# Reading a minibinder's interface with an ArsR-type protein

The target is a helix-turn-helix ArsR-type domain-containing protein from Sulfuriferula, and the sequence shown may be just one domain of it.

Target sequence: MMDSSTLFTVLADTTRRQLLTHLLQHGESCVCELYATLDMSQPKVSRHLAILREAELVSTRRSGTWVHYRINPALPDWTQVTLAQMATAMALEASACGSDTNNACCAA

The binding site is largely helical, taking in the target's Leu24 to His26 and a stretch from Asp77 to Ser95. Beside these lie Arg70 and Ile71 on a strand, and loop residues including Gly27 and Pro73. The binder has 81 residues and meets this surface mainly with its first helix, supported by its second.

Starting binder: NIIKKIIIKKKIKIVTNDIIINTNFIFAYEDEIKELEEGKEDIDYSEEEIEKQKAAYIKGKERNEKRLARLKELLEELKAQ

Predicted starting complex, target first:
Amino acid sequence: MMDSSTLFTVLADTTRRQLLTHLLQHGESCVCELYATLDMSQPKVSRHLAILREAELVSTRRSGTWVHYRINPALPDWTQVTLAQMATAMALEASACGSDTNNACCAA
Amino acid sequence: NIIKKIIIKKKIKIVTNDIIINTNFIFAYEDEIKELEEGKEDIDYSEEEIEKQKAAYIKGKERNEKRLARLKELLEELKAQ
């Protein structure tokens, strides 16, 4: 059972939030797409994915030769809602740099 | 009122993203239920445990479906403003 301390410790890292947001928005992703989505080395991305898998936030399955990741559907409802709100906040932060009239800020 | 328009547009983005996420959870639950119904080979267990797990996934799917329906209603209300 996921407890709140474990969840928020995992979520403290920006890379892990970015990975989770991608999976929430796309449903399931091949690991190669996750490597291409982040601007960092594959070993670093793999370490973050292992942390997410050990915390049971994501699950994997093999499809052909590739490993696929998705958010674990067995998570408690409060965790699903928390992750959804986090992903929505991150999506809004990303779009604030687009064609928004308050376009002075992008992430630092 | 420009400030109100900005707030409504942000709410629409929030609700739209939540609709996508809840839809993806519903798909994940459907996959898990299908695997249980097709007799994935988990072996030995007991029909009672398989049914309990299936019931939990069905409840999770239903919670997400209710949330999705409320989000769609809210989206329509926001768009009407």

All structures here are computed, so read every effect on binding as a prediction, not a measurement. Each mutant is made from, and compared with, the working design, meaning the best one so far.

## 1. Lys13 and Arg67

Q: What happens when the binder's Lys13 goes to Met and its Arg67 to Leu?

A: Predicted affinity decreases, and the starting binder remains the working design. On the first helix, Met13 rests against target Leu92 as the lysine does. On the second, Leu67 has no lasting contact, whereas arginine forms a salt bridge with target Asp77. The lost charge pair is the likelier cause, though the replacements are not tested separately.

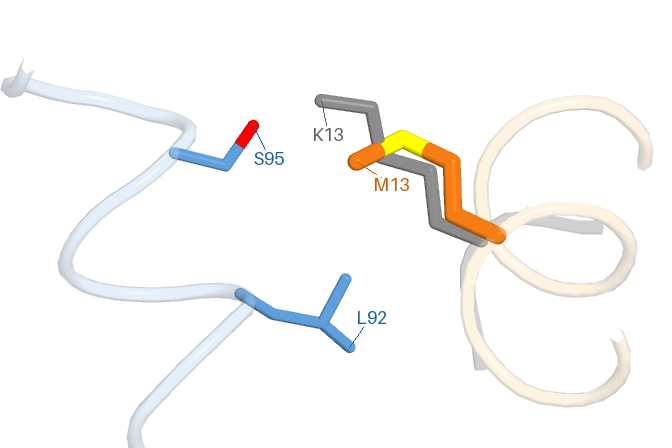
Lys13 to Met is shown near target Leu92 and Ser95, with the old side chain gray, the new one orange and target residues blue. These views use one predicted model apiece and draw its polar contacts as dashes; the text follows the consensus of the predictions, so the two can differ.

## 2. Tyr29

Q: How does the binder fare with Tyr29 to Lys, on its first helix?

A: It is a much poorer predicted binder, and the replacement is dropped. Tyrosine lies against target Pro73 and hydrogen-bonds to that residue's backbone and to target Gln80. A flexible lysine may hold this spot less firmly here, but the mutant has no reliable modeled placement to confirm it.

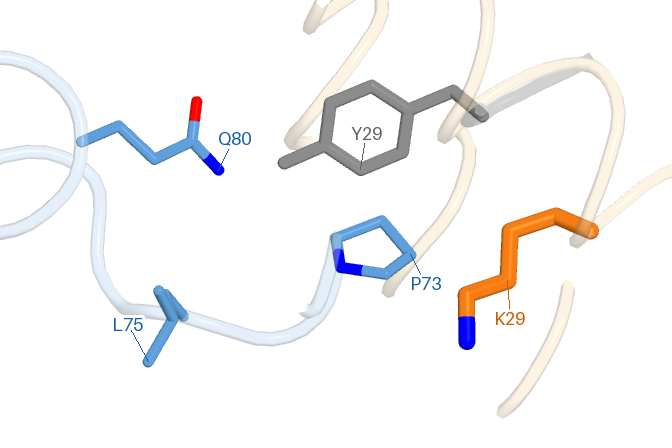
Tyr29 to Lys, with the mutant laid onto the earlier design's pose, appears with target Pro73, Leu75 and Gln80.

## 3. Phe25

Q: What does Phe25 to Tyr do in the binder's first helix?

A: Predicted binding is reduced, so Phe25 stays. Both rings nestle against target Leu24, Ile71 and Gln80, and the contacts alone do not explain the difference. Possibly the added hydroxyl gives up water without finding a partner in this fairly greasy patch.

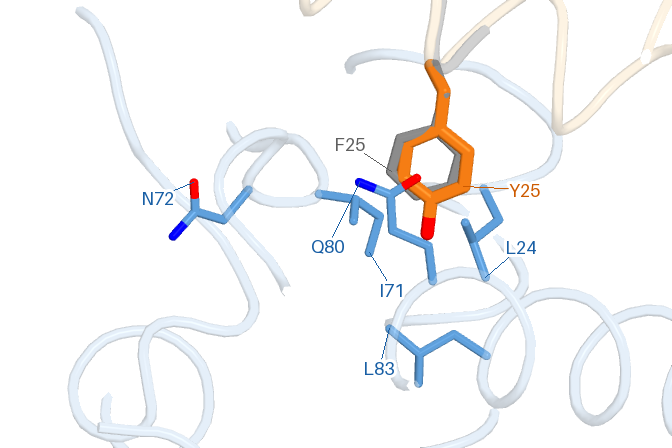
Phe25 to Tyr is drawn among target Leu24, Ile71, Asn72, Gln80 and Leu83.

## 4. Arg67

Q: What follows from changing the binder's Arg67 to Phe?

A: The replacement is predicted to be very harmful and is discarded. The mutant cannot be positioned on the target with confidence. An uncharged ring cannot reproduce arginine's salt bridge to target Asp77, which suggests that the charge matters.

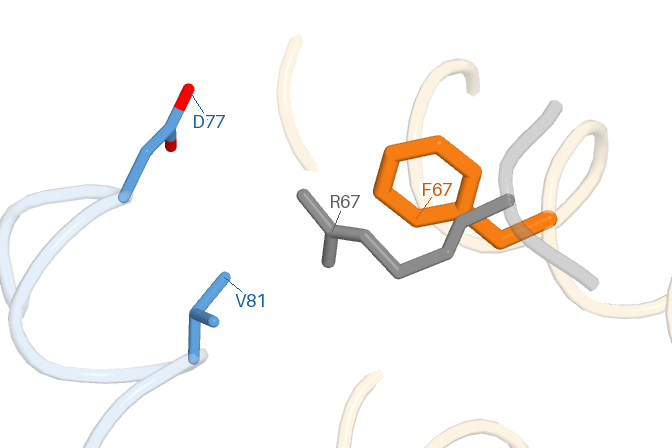
Arg67 to Phe is shown beside target Asp77 and Val81.

## 5. Asn17

Q: What is the effect of Asn17 to Thr, on the binder's first helix?

A: Predicted affinity increases, and this mutant becomes the working design. Asparagine hydrogen-bonds to target Gln25 and Thr88, while threonine keeps only the packing against Thr88. Elsewhere, binder Lys13 reaches target Ala91 and binder Phe25 reaches target Pro73. Hydrogen bonds from binder Asp18 to target Thr88 and from binder Asn64 to target Gln80 disappear. Threonine's compact, partly nonpolar side chain may seat the helix well enough to outweigh those losses.

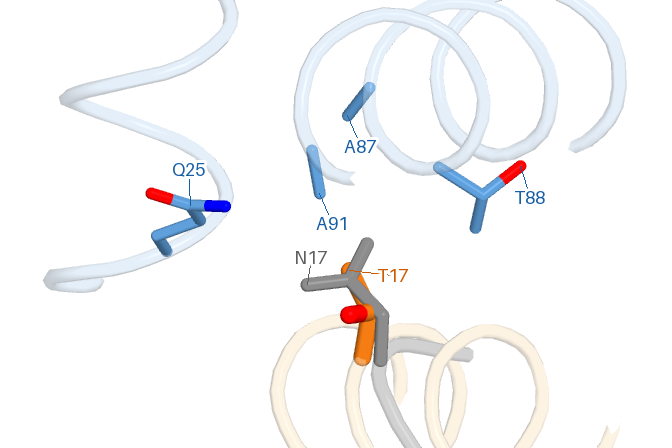
Asn17 to Thr appears with target Gln25, Ala87, Thr88 and Ala91.

## 6. Tyr29

Q: With Thr17 in place, how does the binder respond to Tyr29 to Lys?

A: Predicted binding is sharply reduced, and the working design is unchanged. The tyrosine's contacts with target Pro73 and Gln80 are at stake as before, and the model again finds no dependable arrangement for the complex.

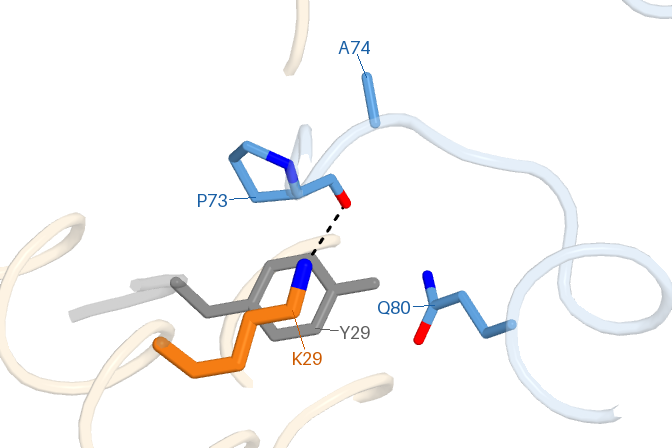
Tyr29 to Lys is drawn near target Pro73, Ala74 and Gln80.

## 7. Thr17 and Asp31

Q: What comes of pairing Thr17 to Gly with Asp31 to Gln in the binder's first helix?

A: Predicted affinity decreases greatly, and neither is kept. Glycine has no side chain to set against target Thr88 and tends to loosen a helix. Gln31 only grazes target Glu28, Arg61 and Arg70, where aspartate has a salt bridge to Arg70. Binder Lys13, Phe25 and Ala28 also lose some packing, although binder Asp18 and Asn64 recover their hydrogen bonds. Either replacement could be responsible.

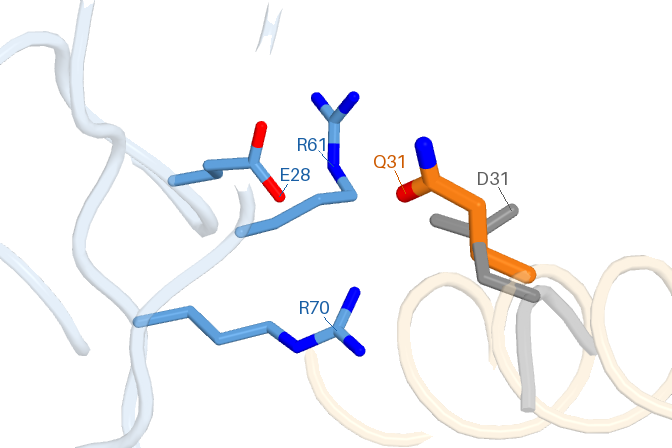
Asp31 to Gln is shown with target Glu28, Arg61 and Arg70.

## 8. Arg67

Q: How does Arg67 to Tyr affect the binder?

A: This mutant is a far poorer predicted binder, so Arg67 remains. Its placement on the target is uncertain. Tyrosine can donate a hydrogen bond, but that is probably no substitute for a positive charge opposite target Asp77.

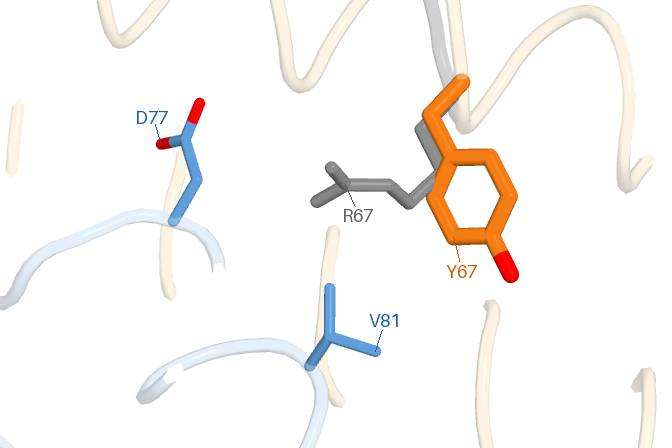
Arg67 to Tyr appears next to target Asp77 and Val81.

## 9. Thr17 and Arg67

Q: What if the binder takes Thr17 to Phe together with Arg67 to His?

A: The pair is predicted to be strongly harmful and is set aside. No trustworthy complex emerges, so any explanation is tentative. Phenylalanine may be too bulky where threonine meets target Thr88, and histidine, shorter than arginine and mostly neutral, is a weak partner for target Asp77.

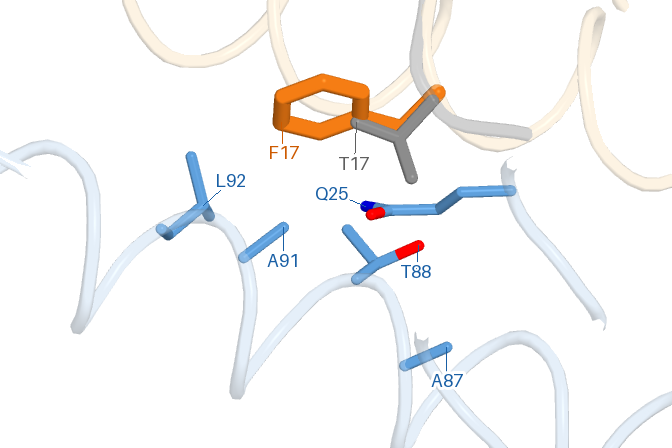
Thr17 to Phe is drawn among target Gln25, Ala87, Thr88, Ala91 and Leu92.

## 10. Asp18

Q: What does the binder's first helix make of Asp18 to Gln?

A: Predicted binding is improved, and Gln18 joins Thr17 in the working design. Aspartate only brushes target Ala84, Gln85 and Thr88. Glutamine hydrogen-bonds to Thr88 and to the backbone of Ala84, plausibly because it is longer and its amide can donate to a backbone carbonyl. Farther away, binder Glu35 gains a salt bridge with target Arg61, while binder Phe25 slips off target Pro73.

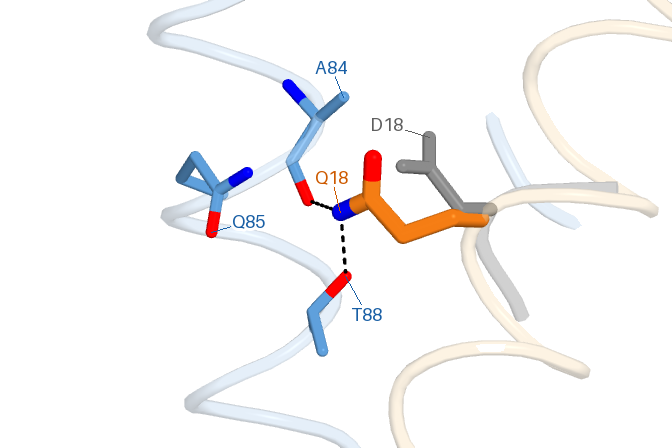
Asp18 to Gln is shown beside target Ala84, Gln85 and Thr88.

## 11. Tyr29

Q: What does Tyr29 to Lys do in a binder carrying both Thr17 and Gln18?

A: Predicted affinity decreases steeply, and Tyr29 is retained. With the ring that lies on target Pro73 and bonds to Gln80 removed, the complex again cannot be modeled with confidence.

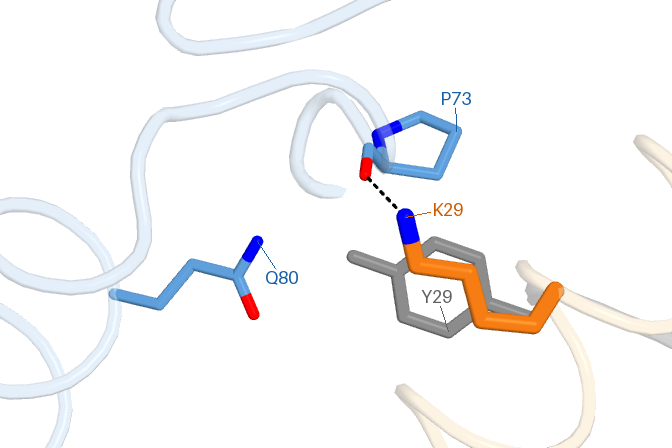
Tyr29 to Lys appears with target Pro73 and Gln80.

## 12. Tyr29 and Asp31

Q: How do Tyr29 to Phe and Asp31 to Tyr act together in the binder?

A: They make a much poorer predicted binder and are not carried forward. Phe29 lacks the hydroxyl for hydrogen bonding to target Pro73 and Gln80. Tyr31 removes a charge that sits awkwardly near target Glu28 but forms salt bridges with target Arg61 and Arg70. The mutant's position is too uncertain to show which change matters more.

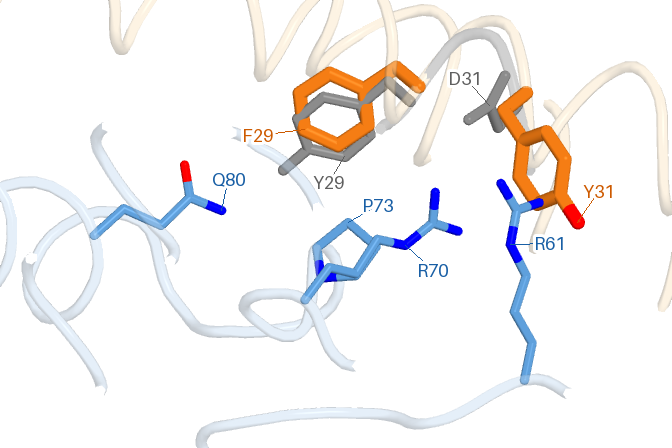
Tyr29 to Phe and Asp31 to Tyr, with the mutant laid onto the earlier design's pose, are drawn with target Arg61, Arg70, Pro73 and Gln80.

## 13. Asn24 and Arg67

Q: What results from Asn24 to His on the binder's first helix, plus Arg67 to Glu on its second?

A: Predicted binding is greatly reduced, and both are dropped. Asparagine hydrogen-bonds to the backbone of target Leu24 and Gln25. Histidine keeps the Gln25 bond and the contact with target Gly27, and adds packing on target His26, but loses the Leu24 bond. Glu67 finds no stable partner and would be expected to repel target Asp77. Both could contribute.

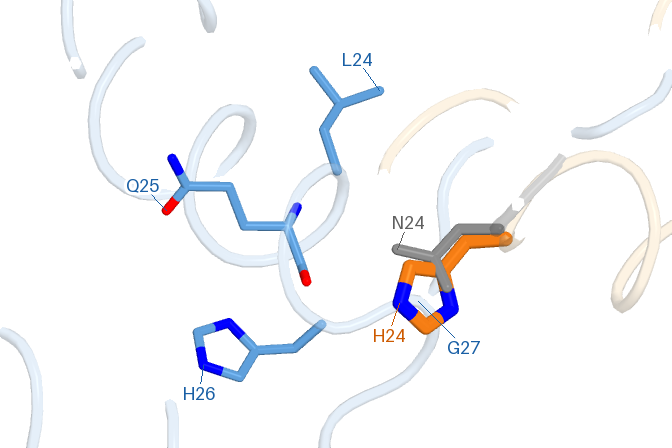
Asn24 to His is shown against target Leu24, Gln25, His26 and Gly27.

## 14. Asp31 and Glu32

Q: What happens with Asp31 to Phe and Glu32 to Gly in the binder's first helix?

A: Together they are predicted to be very harmful, so the working design stands. Asp31's salt bridges to target Arg61 and Arg70 vanish, as do Glu32's bridge to Arg70 and its packing on target Pro73. The binder adopts a different pose, with Phe31 against target Thr9 and Gly32 making no consistent contact. These neighboring acids may jointly help to orient the helix.

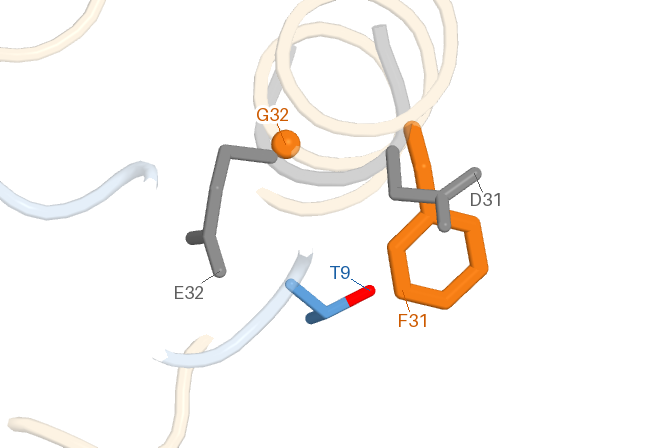
Asp31 to Phe and Glu32 to Gly, with the old binder laid onto the new pose, appear with target Thr9.

## 15. Ile21

Q: How does Ile21 to Trp play out on the binder's first helix?

A: Predicted affinity decreases drastically, and Ile21 stays. Isoleucine fits against target Leu24 and Ala84. Tryptophan is also hydrophobic but probably too large for the space, though the model offers no firm placement in which to check.

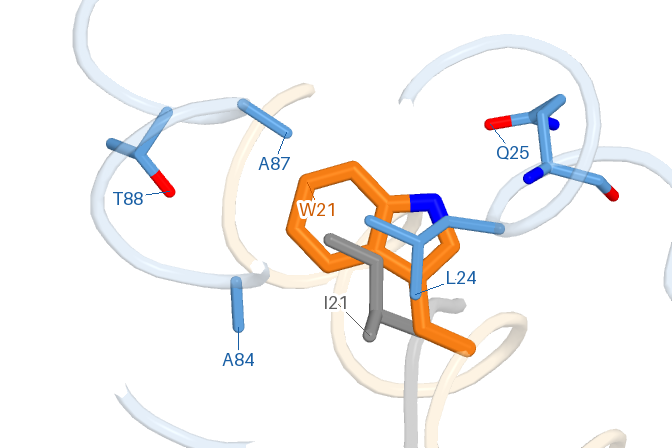
Ile21 to Trp is drawn among target Leu24, Gln25, Ala84, Ala87 and Thr88.

## 16. Phe27 and Tyr29

Q: What is the effect of combining Phe27 to Lys with Tyr29 to Lys in the binder's first helix?

A: The mutant is a better predicted binder, and both replacements enter the working design. Lys29 packs on target Pro73 and hydrogen-bonds to target Gln80, giving up tyrosine's backbone bond. Binder Tyr57 now also meets Pro73. Binder Asp31 loses both its bridge to target Arg70 and its closeness to target Glu28, and binder Glu35 loses its bridge to target Arg61.

Lys29 alone is predicted to harm this same background, so Lys27 makes the difference. Yet neither Phe27 nor Lys27 steadily touches the target, and the contacts leave the rescue unexplained. It may act through the binder's own fold or surface, and Lys27 is never tested alone.

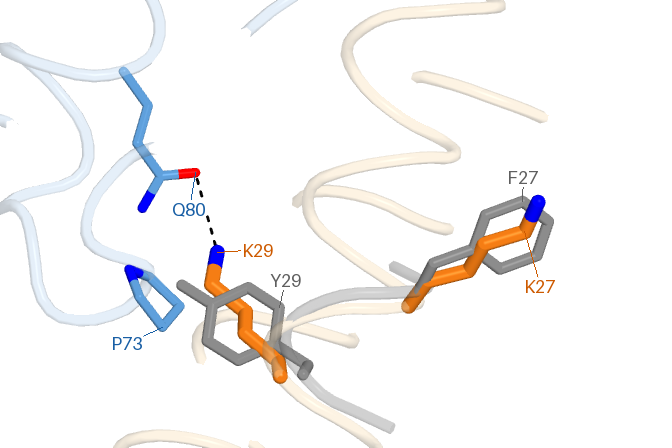
Tyr29 to Lys and Phe27 to Lys are shown with target Pro73 and Gln80.

## 17. Thr17 and Gln18

Q: What if the binder now takes Thr17 to Asn and Gln18 to Asp, its starting residues?

A: Predicted binding is reduced, so Thr17 and Gln18 are kept. Asn17 regains hydrogen bonds to target Gln25 and Thr88, but Asp18 merely skims the surface, losing glutamine's bonds to target Ala84 and Thr88. Binder Lys13 leaves target Ala91, and binder Arg67 loses its bridge to target Asp77. This agrees with the earlier predicted gains from each replacement singly.

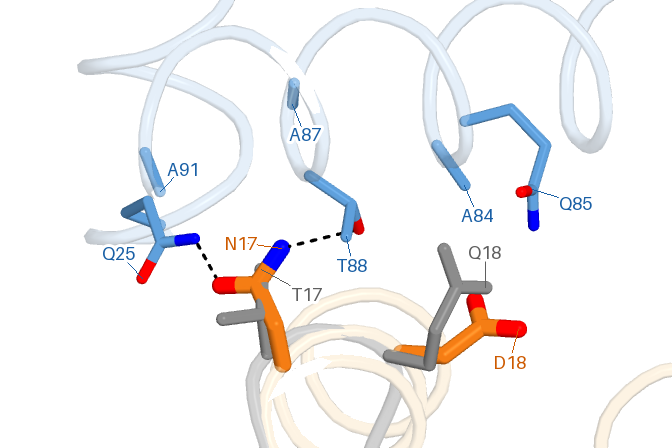
Thr17 to Asn and Gln18 to Asp appear with target Gln25, Ala84, Gln85, Ala87, Thr88 and Ala91.

## The final design

The best design is mutant 16, carrying Asn17 to Thr, Asp18 to Gln, Phe27 to Lys and Tyr29 to Lys. It is a far better predicted binder than the start, and its interface is modeled with confidence.

Final binder: NIIKKIIIKKKIKIVTTQIIINTNFIKAKEDEIKELEEGKEDIDYSEEEIEKQKAAYIKGKERNEKRLARLKELLEELKAQ

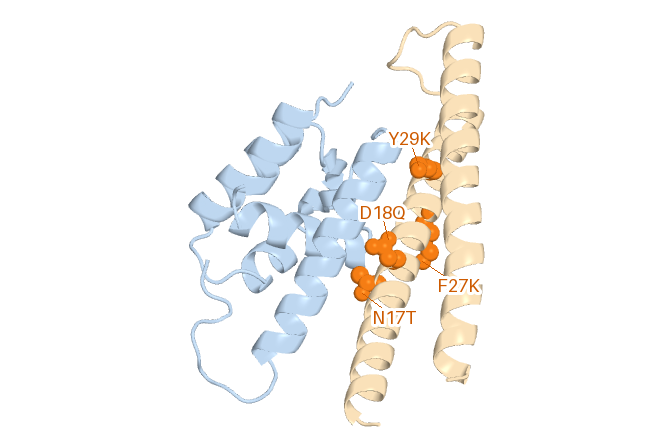
The whole final complex shows the target in pale blue, the binder in pale orange and the side chains that differ from the start as orange spheres.

## What this target wants

Along the binder's first helix, the predictions favor closely fitting nonpolar surfaces: Ile21 against target Leu24 and Ala84, and Phe25 against target Leu24, Ile71 and Gln80. Binder Lys13, Ile14 and Ile20 extend that packing. Near target Thr88, they favor a compact threonine at binder position 17 and glutamine's long amide at 18. Binder Asn24 bonds to the target backbone, though it is never changed alone.

They also favor complementary charges, with binder Arg63 and Arg67 facing target Asp77 and binder Glu32 facing target Arg70. Around target Pro73 and Gln80, binder position 29 can be tyrosine, or lysine when Lys27 accompanies it, with binder Tyr57 and Asn64 in support.

The predictions argue against tryptophan at binder position 21, tyrosine at 25, giving up arginine at 67, removing the acids at 31 and 32 together, and introducing Lys29 while Phe27 remains.